The site on this 2-amino-4-hydroxy-6-hydroxymethyldihydropteridine pyrophosphokinase mixes hydrophobic side chains with histidines and charged groups, spread mostly over loops and a short strand. A binder has to cover the greasy parts while leaving the polar ones either solvated or paired. Here an 89-residue minibinder approaches it with helices 1 and 4. All structures and binding effects below are inferred by computation, and none has been observed experimentally.

Target sequence: MAEVYLLLGSNMGDRQRFLKEAARLLQEQAGRILERSSIYETEPWGFTSKDIFLNQVLLAETSLNPYELLKVIKAIETKLGRIGKNQRYIPRCIDIDILFYNDEVYFSDDLVIPHPRLHDRMFTLVPLNEIAPDYLHPILKKTIRELVNLCTDKLMVKKYLKNTATK

Starting binder, the first lead: SYKEILEEGYAKFFLLMIDLLFKEENGMGTEEEFQKAKKEILSKMMDFFESVGEGRLYNLAKAARDKKKVEMRDLQNVFNELYRLILSQ

Predicted complex (target, then binder):
Amino acid sequence: MAEVYLLLGSNMGDRQRFLKEAARLLQEQAGRILERSSIYETEPWGFTSKDIFLNQVLLAETSLNPYELLKVIKAIETKLGRIGKNQRYIPRCIDIDILFYNDEVYFSDDLVIPHPRLHDRMFTLVPLNEIAPDYLHPILKKTIRELVNLCTDKLMVKKYLKNTATK
Amino acid sequence: SYKEILEEGYAKFFLLMIDLLFKEENGMGTEEEFQKAKKEILSKMMDFFESVGEGRLYNLAKAARDKKKVEMRDLQNVFNELYRLILSQ
Repeated sequence: MAEVYLLLGSNMGDRQRFLKEAARLLQEQAGRILERSSIYETEPWGFTSKDIFLNQVLLAETSLNPYELLKVIKAIETKLGRIGKNQRYIPRCIDIDILFYNDEVYFSDDLVIPHPRLHDRMFTLVPLNEIAPDYLHPILKKTIRELVNLCTDKLMVKKYLKNTATK
Repeated sequence: SYKEILEEGYAKFFLLMIDLLFKEENGMGTEEEFQKAKKEILSKMMDFFESVGEGRLYNLAKAARDKKKVEMRDLQNVFNELYRLILSQ
């Protein structure tokens, strides 16, 4: 069994419902969810709620290898990205990213783990820091807490709902 | 320690490679610029491997750099071999 950190994101429709449905499908098809961060929202320059992402980090346990896990993730994204019968250029309702797979490194055309941008994005680091502040980045050799302190992303990230893990 | 020195170089190359990958995927340059950038990263890898006495990895990076057309996979191969060296420490 491998421990994986996953970043979920939604920026359209019922964003909380999409996060909840993605987590449910991940638990059915990828493995047991061990922990969940709060749901976070990035505060924009000037207010516009339609384009604002909600993000949540999950810790899951899986028997899938990283490539199998990626296939499951892409299938879930596709399933949830389809809204109604009109399938022309439907915007993505859900993004699911692999942040870490144990302390392993994969760097190929198909898969990059650790996620290549996690260390410079506060919308990733903040929820990850909530549940894994002392986790060591296997390449950069810095904890998530340290990466938060070093990050130059100036966008503010705040908790969206206190009771986001009602399951 | 020797392992820590390898890890510092590995982290530096990781950051250089992901920056280039992002620019290439988003069309933020010309093919000539991407070729130059790939060869520059491989040259930095060669300098690093020389400095730490890793002749095999130096030769691998040089062989990749000397190709007529360098692809991201060529950099990935050298990067992954450095990872394997680190794991063996």

## Trial 1: F14D and Y83M

With F14D and Y83M, the binder scores far below the starting design and has no reliable docked position. In the starting design, binder Phe14 on helix 1 rests against target Ile139, while Tyr83 on helix 4 lies on target Val105 and hydrogen-bonds to its backbone. Aspartate brings a charge to a hydrophobic contact and methionine lacks the hydroxyl, so either could be responsible.

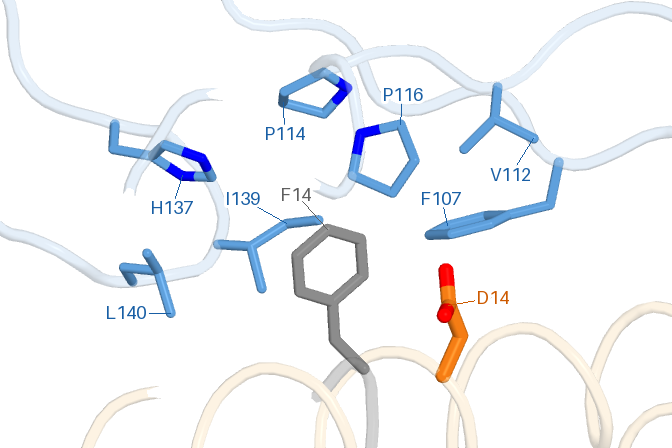
F14D near target Phe107, Ile139 and Leu140, with the old side chain gray, the new one orange and the target's residues blue. In every panel, a dashed line is a polar contact in that particular model; a bond that most other predictions lack is treated as absent in the text.

## Trial 2: L15K

L15K scores below the current lead. Binder Leu15, on helix 1, touches target His119 and Leu140, whereas lysine keeps only Leu140. Its flexible, charged side chain probably fills this spot less well than a branched hydrocarbon.

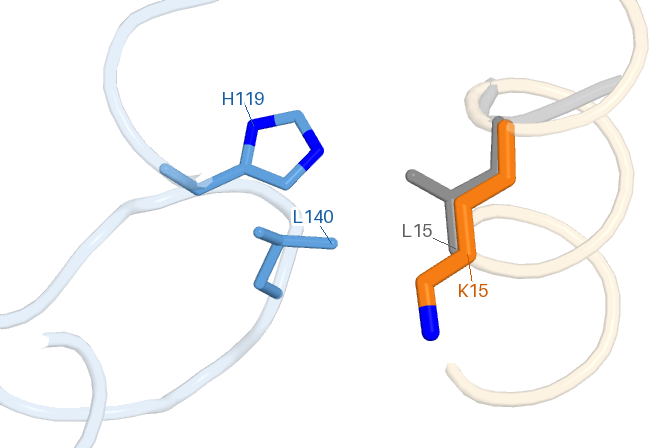
L15K with target His119 and Leu140.

## Trial 3: A11V and L15T

Combining A11V with L15T gives a variant that scores far below the lead, with no dependable model of the complex. Binder Ala11 normally sits against target Ile139 and Leu140. Valine adds bulk there, while threonine shortens the reach from position 15 toward target His119. Both are also beta-branched, which helices tend to disfavor, and their effects cannot be separated.

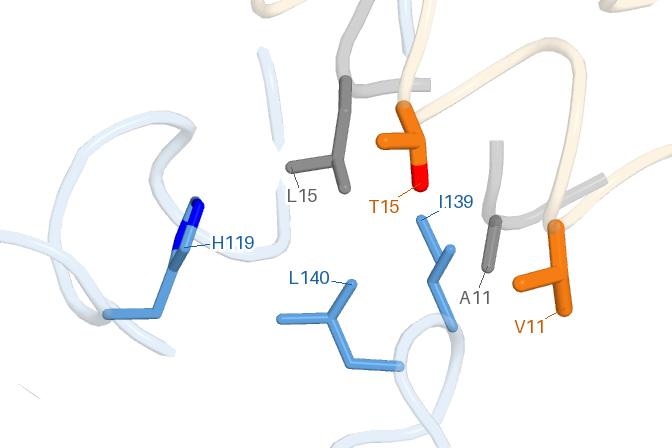
A11V and L15T with target His119, Ile139 and Leu140.

## Trial 4: Y10F and A11F

The Y10F and A11F pair scores below the current lead. Binder Phe10 retains the tyrosine's contact with target Ile139, but Phe11 touches only Leu140, where alanine also met Ile139. Binder Leu15 loses target His119, and binder Gln76 gains a hydrogen bond to the backbone of target Asp109. The binder may be shifting to accommodate the ring at position 11, though neither substitution is isolated.

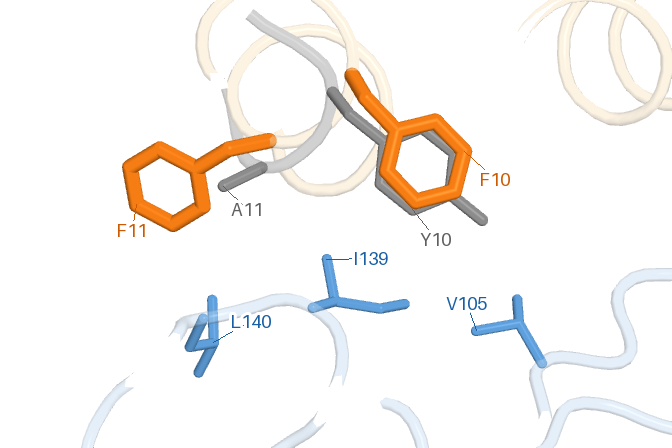
Y10F and A11F with target Val105, Ile139 and Leu140.

## Trial 5: E7Y and A11I

When E7Y accompanies A11I, the design scores far below the lead and cannot be placed on the target with confidence. In the lead, binder Glu7 on helix 1 lies against target Lys141 and forms a salt bridge with it. Tyrosine gives up that charge pairing, and isoleucine may crowd target Ile139 and Leu140.

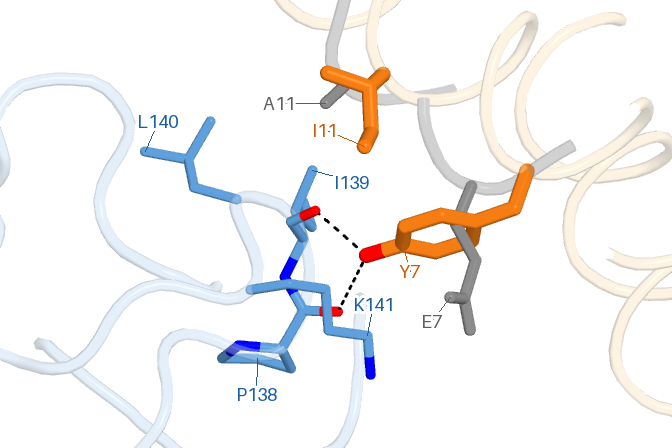
E7Y and A11I with target Ile139, Leu140 and Lys141.

## Trial 6: G55E

G55E scores above the current lead and is carried forward. Binder position 55 is on helix 3 and has no persistent contact with the target as either residue, so the contacts do not explain the gain. Glutamate favors a helix more than glycine does, which might steady the fold. In this new lead, binder Phe14 also touches target Phe107, and binder Tyr83 meets target Val105 without the hydrogen bond.

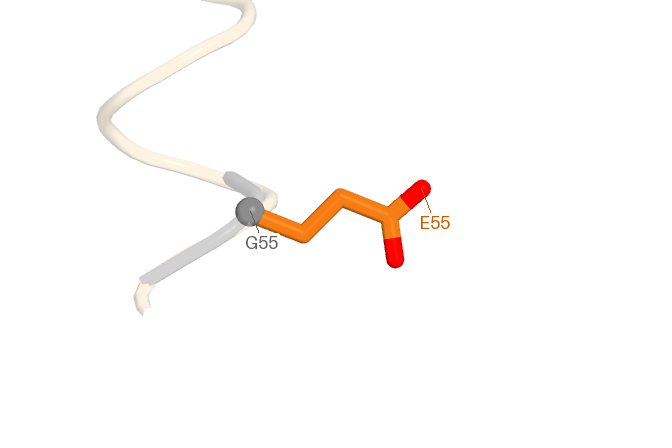
G55E, with no target residue near enough to be drawn.

## Trial 7: M17I

With M17I, the design scores about level with the current lead, and methionine stays. Both side chains reach from binder helix 1 to target Phe107, although the variant loses the contact between binder Phe14 and that ring. A different hydrophobic shape seems acceptable here.

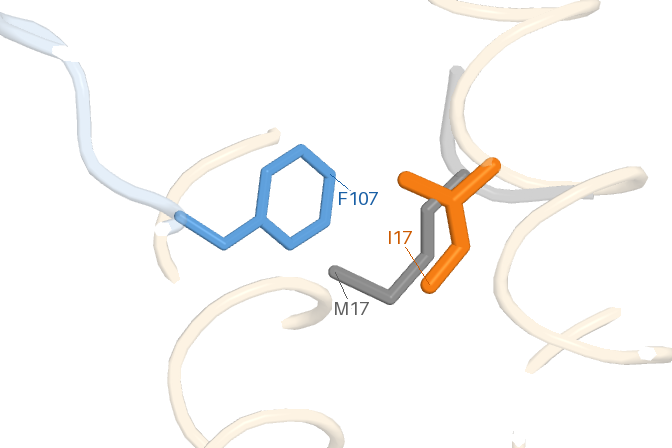
M17I beside target Phe107.

## Trial 8: E7M

Introducing E7M yields a design that scores below the lead. Methionine still lies along target Lys141, but it cannot form the salt bridge that binder Glu7 makes. Since the packing survives, the negative charge is probably what is missed.

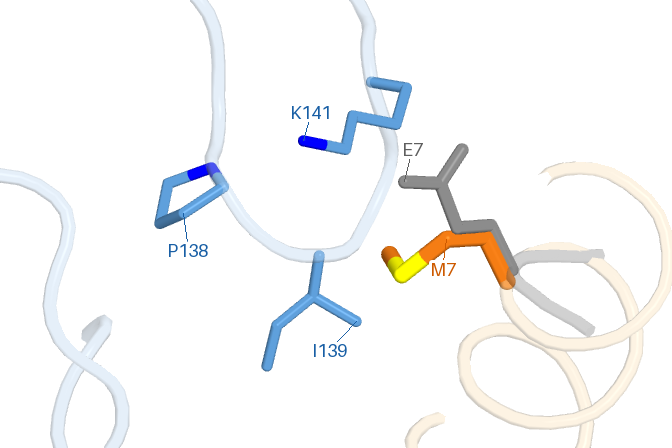
E7M with target Pro138, Ile139 and Lys141.

## Trial 9: M17N

M17N scores far below the current lead. Binder Asn17 still touches target Phe107, while binder Phe14 loses that ring. M17I loses the same contact at no evident cost, so the likelier cause is asparagine itself, a short polar amide that covers an aromatic surface poorly and is less comfortable in a helix.

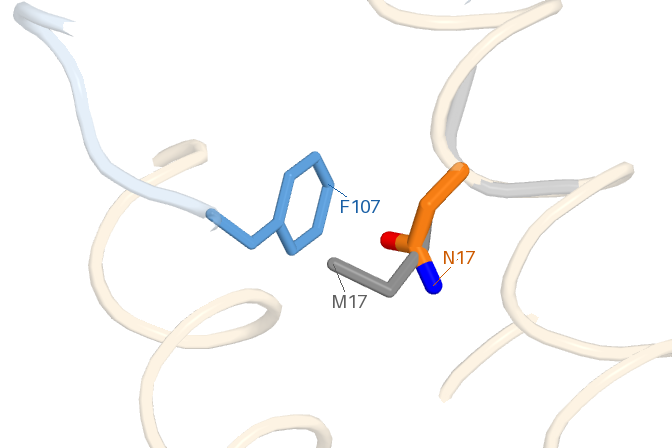
M17N beside target Phe107.

## Trial 10: F14A and R73E

Together, F14A and R73E score far below the lead, leaving the docking unresolved. Alanine removes the binder ring that spans target Phe107 and Ile139. On helix 4, binder Arg73 forms a salt bridge with target Asp109, and glutamate would turn that attraction into repulsion. Either loss could be enough.

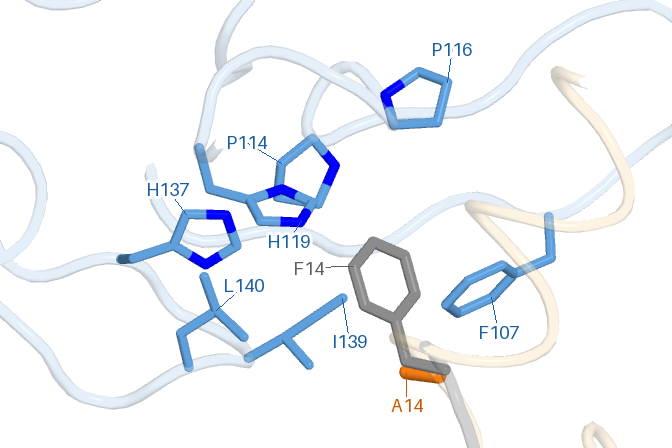
F14A with target Phe107, Pro116, Ile139 and Leu140.

## Trial 11: A11L and F14I

A variant carrying A11L and F14I scores far below the current lead and finds no convincing position on the target. Both binder positions remain hydrophobic, but bulk is added against target Ile139 and Leu140 and removed beside target Phe107. This suggests that shape matters on this face of helix 1, without showing which change costs more.

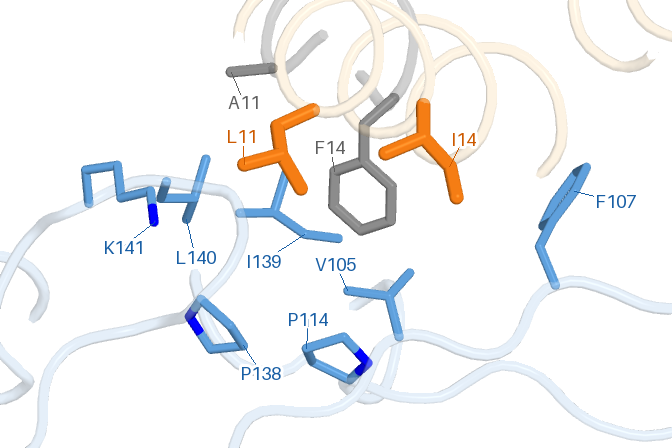
A11L and F14I with target Phe107, Ile139 and Leu140.

## Trial 12: Y83I

On its own, Y83I scores far below the lead, and the complex is no longer modelled reliably. Binder Tyr83 lies against target Val105, and the shorter isoleucine may cover that edge of the site less well. With no trustworthy structure for the variant, the reason remains uncertain.

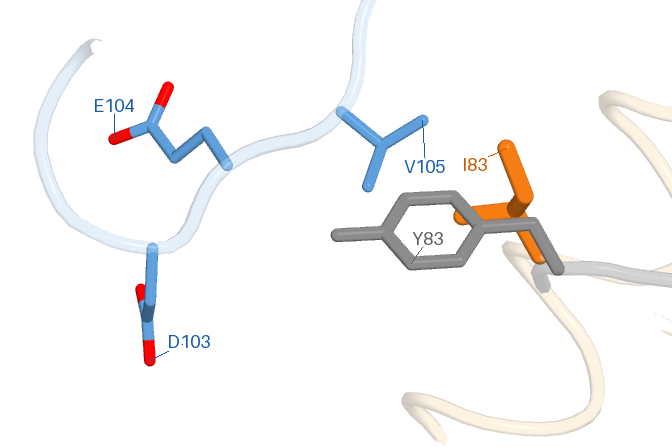
Y83I with target Asp103, Glu104 and Val105.

## Trial 13: F14L

F14L scores far below the current lead, with no credible binding geometry. This single substitution isolates binder Phe14, which bridges target Phe107 and Ile139. Leucine is hydrophobic and suits a helix, so the missing ingredient is probably the breadth and flatness of the aromatic ring.

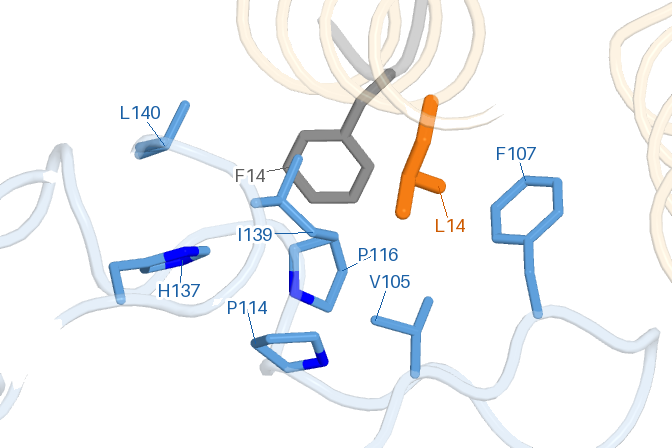
F14L with target Phe107, Pro116, Ile139 and Leu140.

## Trial 14: I18V and N80M

Pairing I18V with N80M produces a design that scores above the current lead, and both are kept. Binder Val18, on helix 1, preserves the isoleucine's contacts with target Phe107 and Pro116. On helix 4, Asn80 hydrogen-bonds to the backbone of target Phe107, whereas Met80 packs against target Val105 and Phe107. Binder Phe14 also gains target His137. Broader hydrophobic cover may outweigh the lost hydrogen bond, but the credit belongs to the pair.

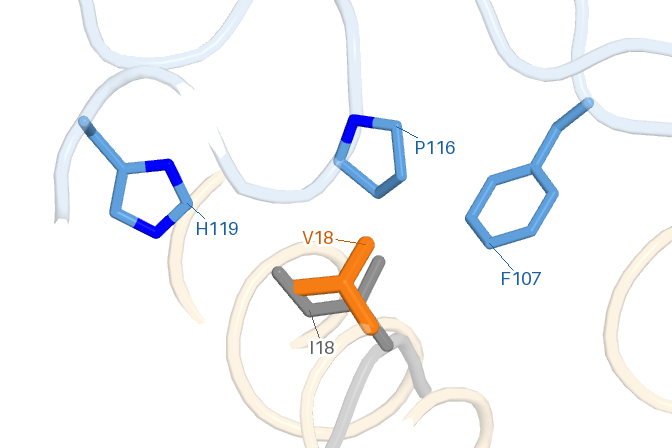
I18V with target Phe107, Pro116 and His119.

## Trial 15: A11R

The A11R variant scores far below the current lead. Binder Arg11 touches target Ile139 and Leu140, as alanine does, but the salt bridge from binder Glu7 to target Lys141 disappears. A long cationic side chain plausibly crowds the loop and competes for Glu7. Every larger residue tried here so far appears in a poorer design, although only arginine is tested alone.

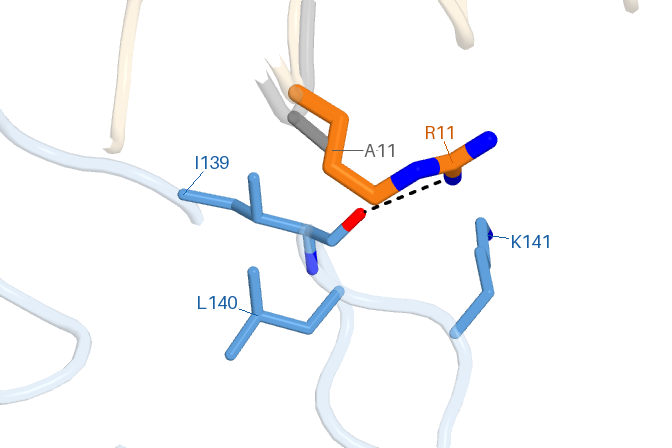
A11R with target Ile139, Leu140 and Lys141.

## Trial 16: F14I and L15V

With F14I and L15V, the binder scores far below the lead and its placement becomes uncertain. In the lead, binder Phe14 contacts target Phe107, His137, Ile139 and Leu140, while binder Leu15 meets target His119 and Leu140. Two smaller, beta-branched residues would probably leave gaps across this patch, though their separate costs are unknown.

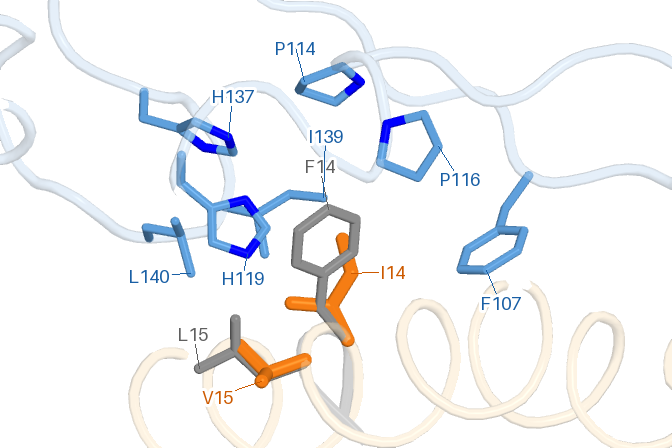
F14I and L15V, laid onto the earlier design's pose, with target Phe107, His119, Ile139 and Leu140.

## Trial 17: Y10L

Y10L scores above the current lead and is retained. Binder Leu10 rests on target Ile139 just as tyrosine does, so the contacts offer no clear explanation. A compact aliphatic side chain may fit the isoleucine better, and leucine also favors the helix. The earlier Y10F is no guide, because it comes with A11F.

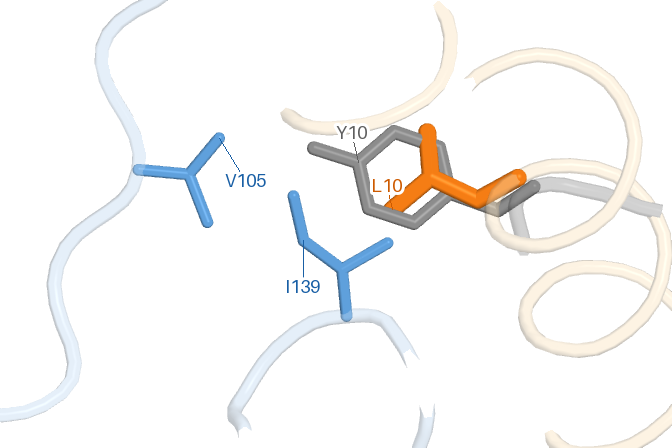
Y10L with target Val105 and Ile139.

## Trial 18: R73N and Y83I

R73N combined with Y83I scores below the current lead. Binder Asn73 has no lasting target contact, so the salt bridge to target Asp109 is gone, while binder Ile83 still touches target Val105. The drop is smaller than for Y83I alone in an earlier lead. The intervening substitutions, perhaps Met80 beside target Val105, may cushion it, but this is untested.

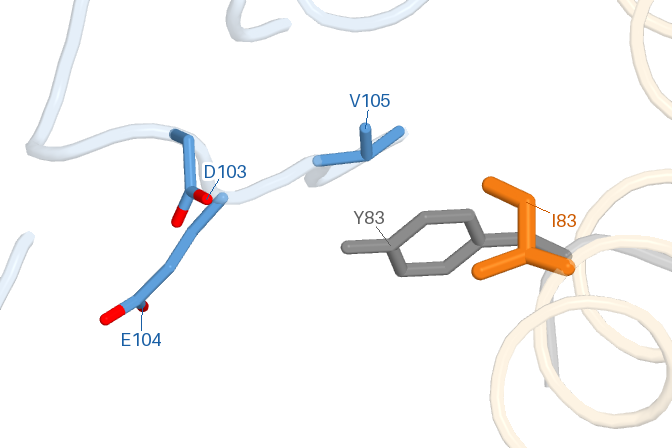
Y83I with target Asp103, Glu104 and Val105.

## The resulting design

The best design overall is the lead from trial 17, carrying Y10L, I18V, G55E and N80M. It scores far above the starting binder, and its interface is predicted with confidence.

Final binder: SYKEILEEGLAKFFLLMVDLLFKEENGMGTEEEFQKAKKEILSKMMDFFESVGEERLYNLAKAARDKKKVEMRDLQNVFMELYRLILSQ

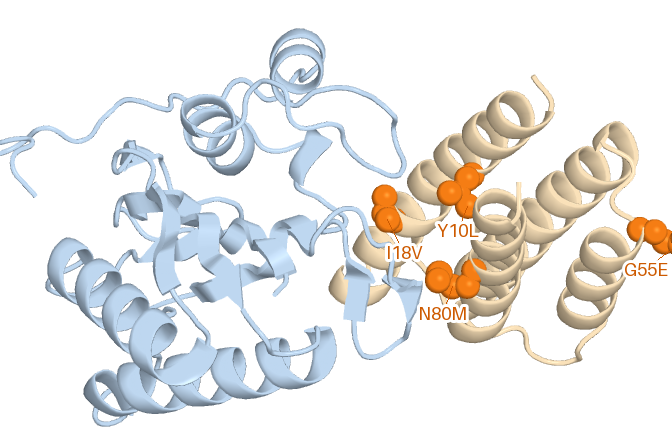
The whole final complex, with the target pale blue, the binder pale orange and the side chains that differ from the start as orange spheres.

## What this target wants

The predictions favor a closely fitted hydrophobic face on binder helix 1. Phe14 is central, spanning target Phe107, Ile139 and Leu140, and even leucine is a poor replacement. Around it they favor a small alanine at 11, leucine at 10 against target Ile139, and leucine at 15 against target His119 and Leu140. Position 17 accepts methionine or isoleucine beside target Phe107. Binder Val18 covers target Phe107 and Pro116, and binder Phe22, never varied, reaches target Arg117.

On helix 4, the favored design covers the target's Val105 to Ser108 stretch with Gln76, Phe79, Met80 and Tyr83, and Gln76 also hydrogen-bonds to the backbone of target Asp109. Met80 is supported only jointly with Val18. Salt bridges flank this core, from binder Glu7 to target Lys141 and from binder Arg73 to target Asp109, with more direct evidence for the first. Away from the interface, glutamate is preferred to glycine at binder position 55.

For predicted binding, the changes to avoid are added bulk at binder position 11, loss of the ring at 14 or the tyrosine at 83, polar or charged replacements at 15 and 17, and removal of the flanking charges.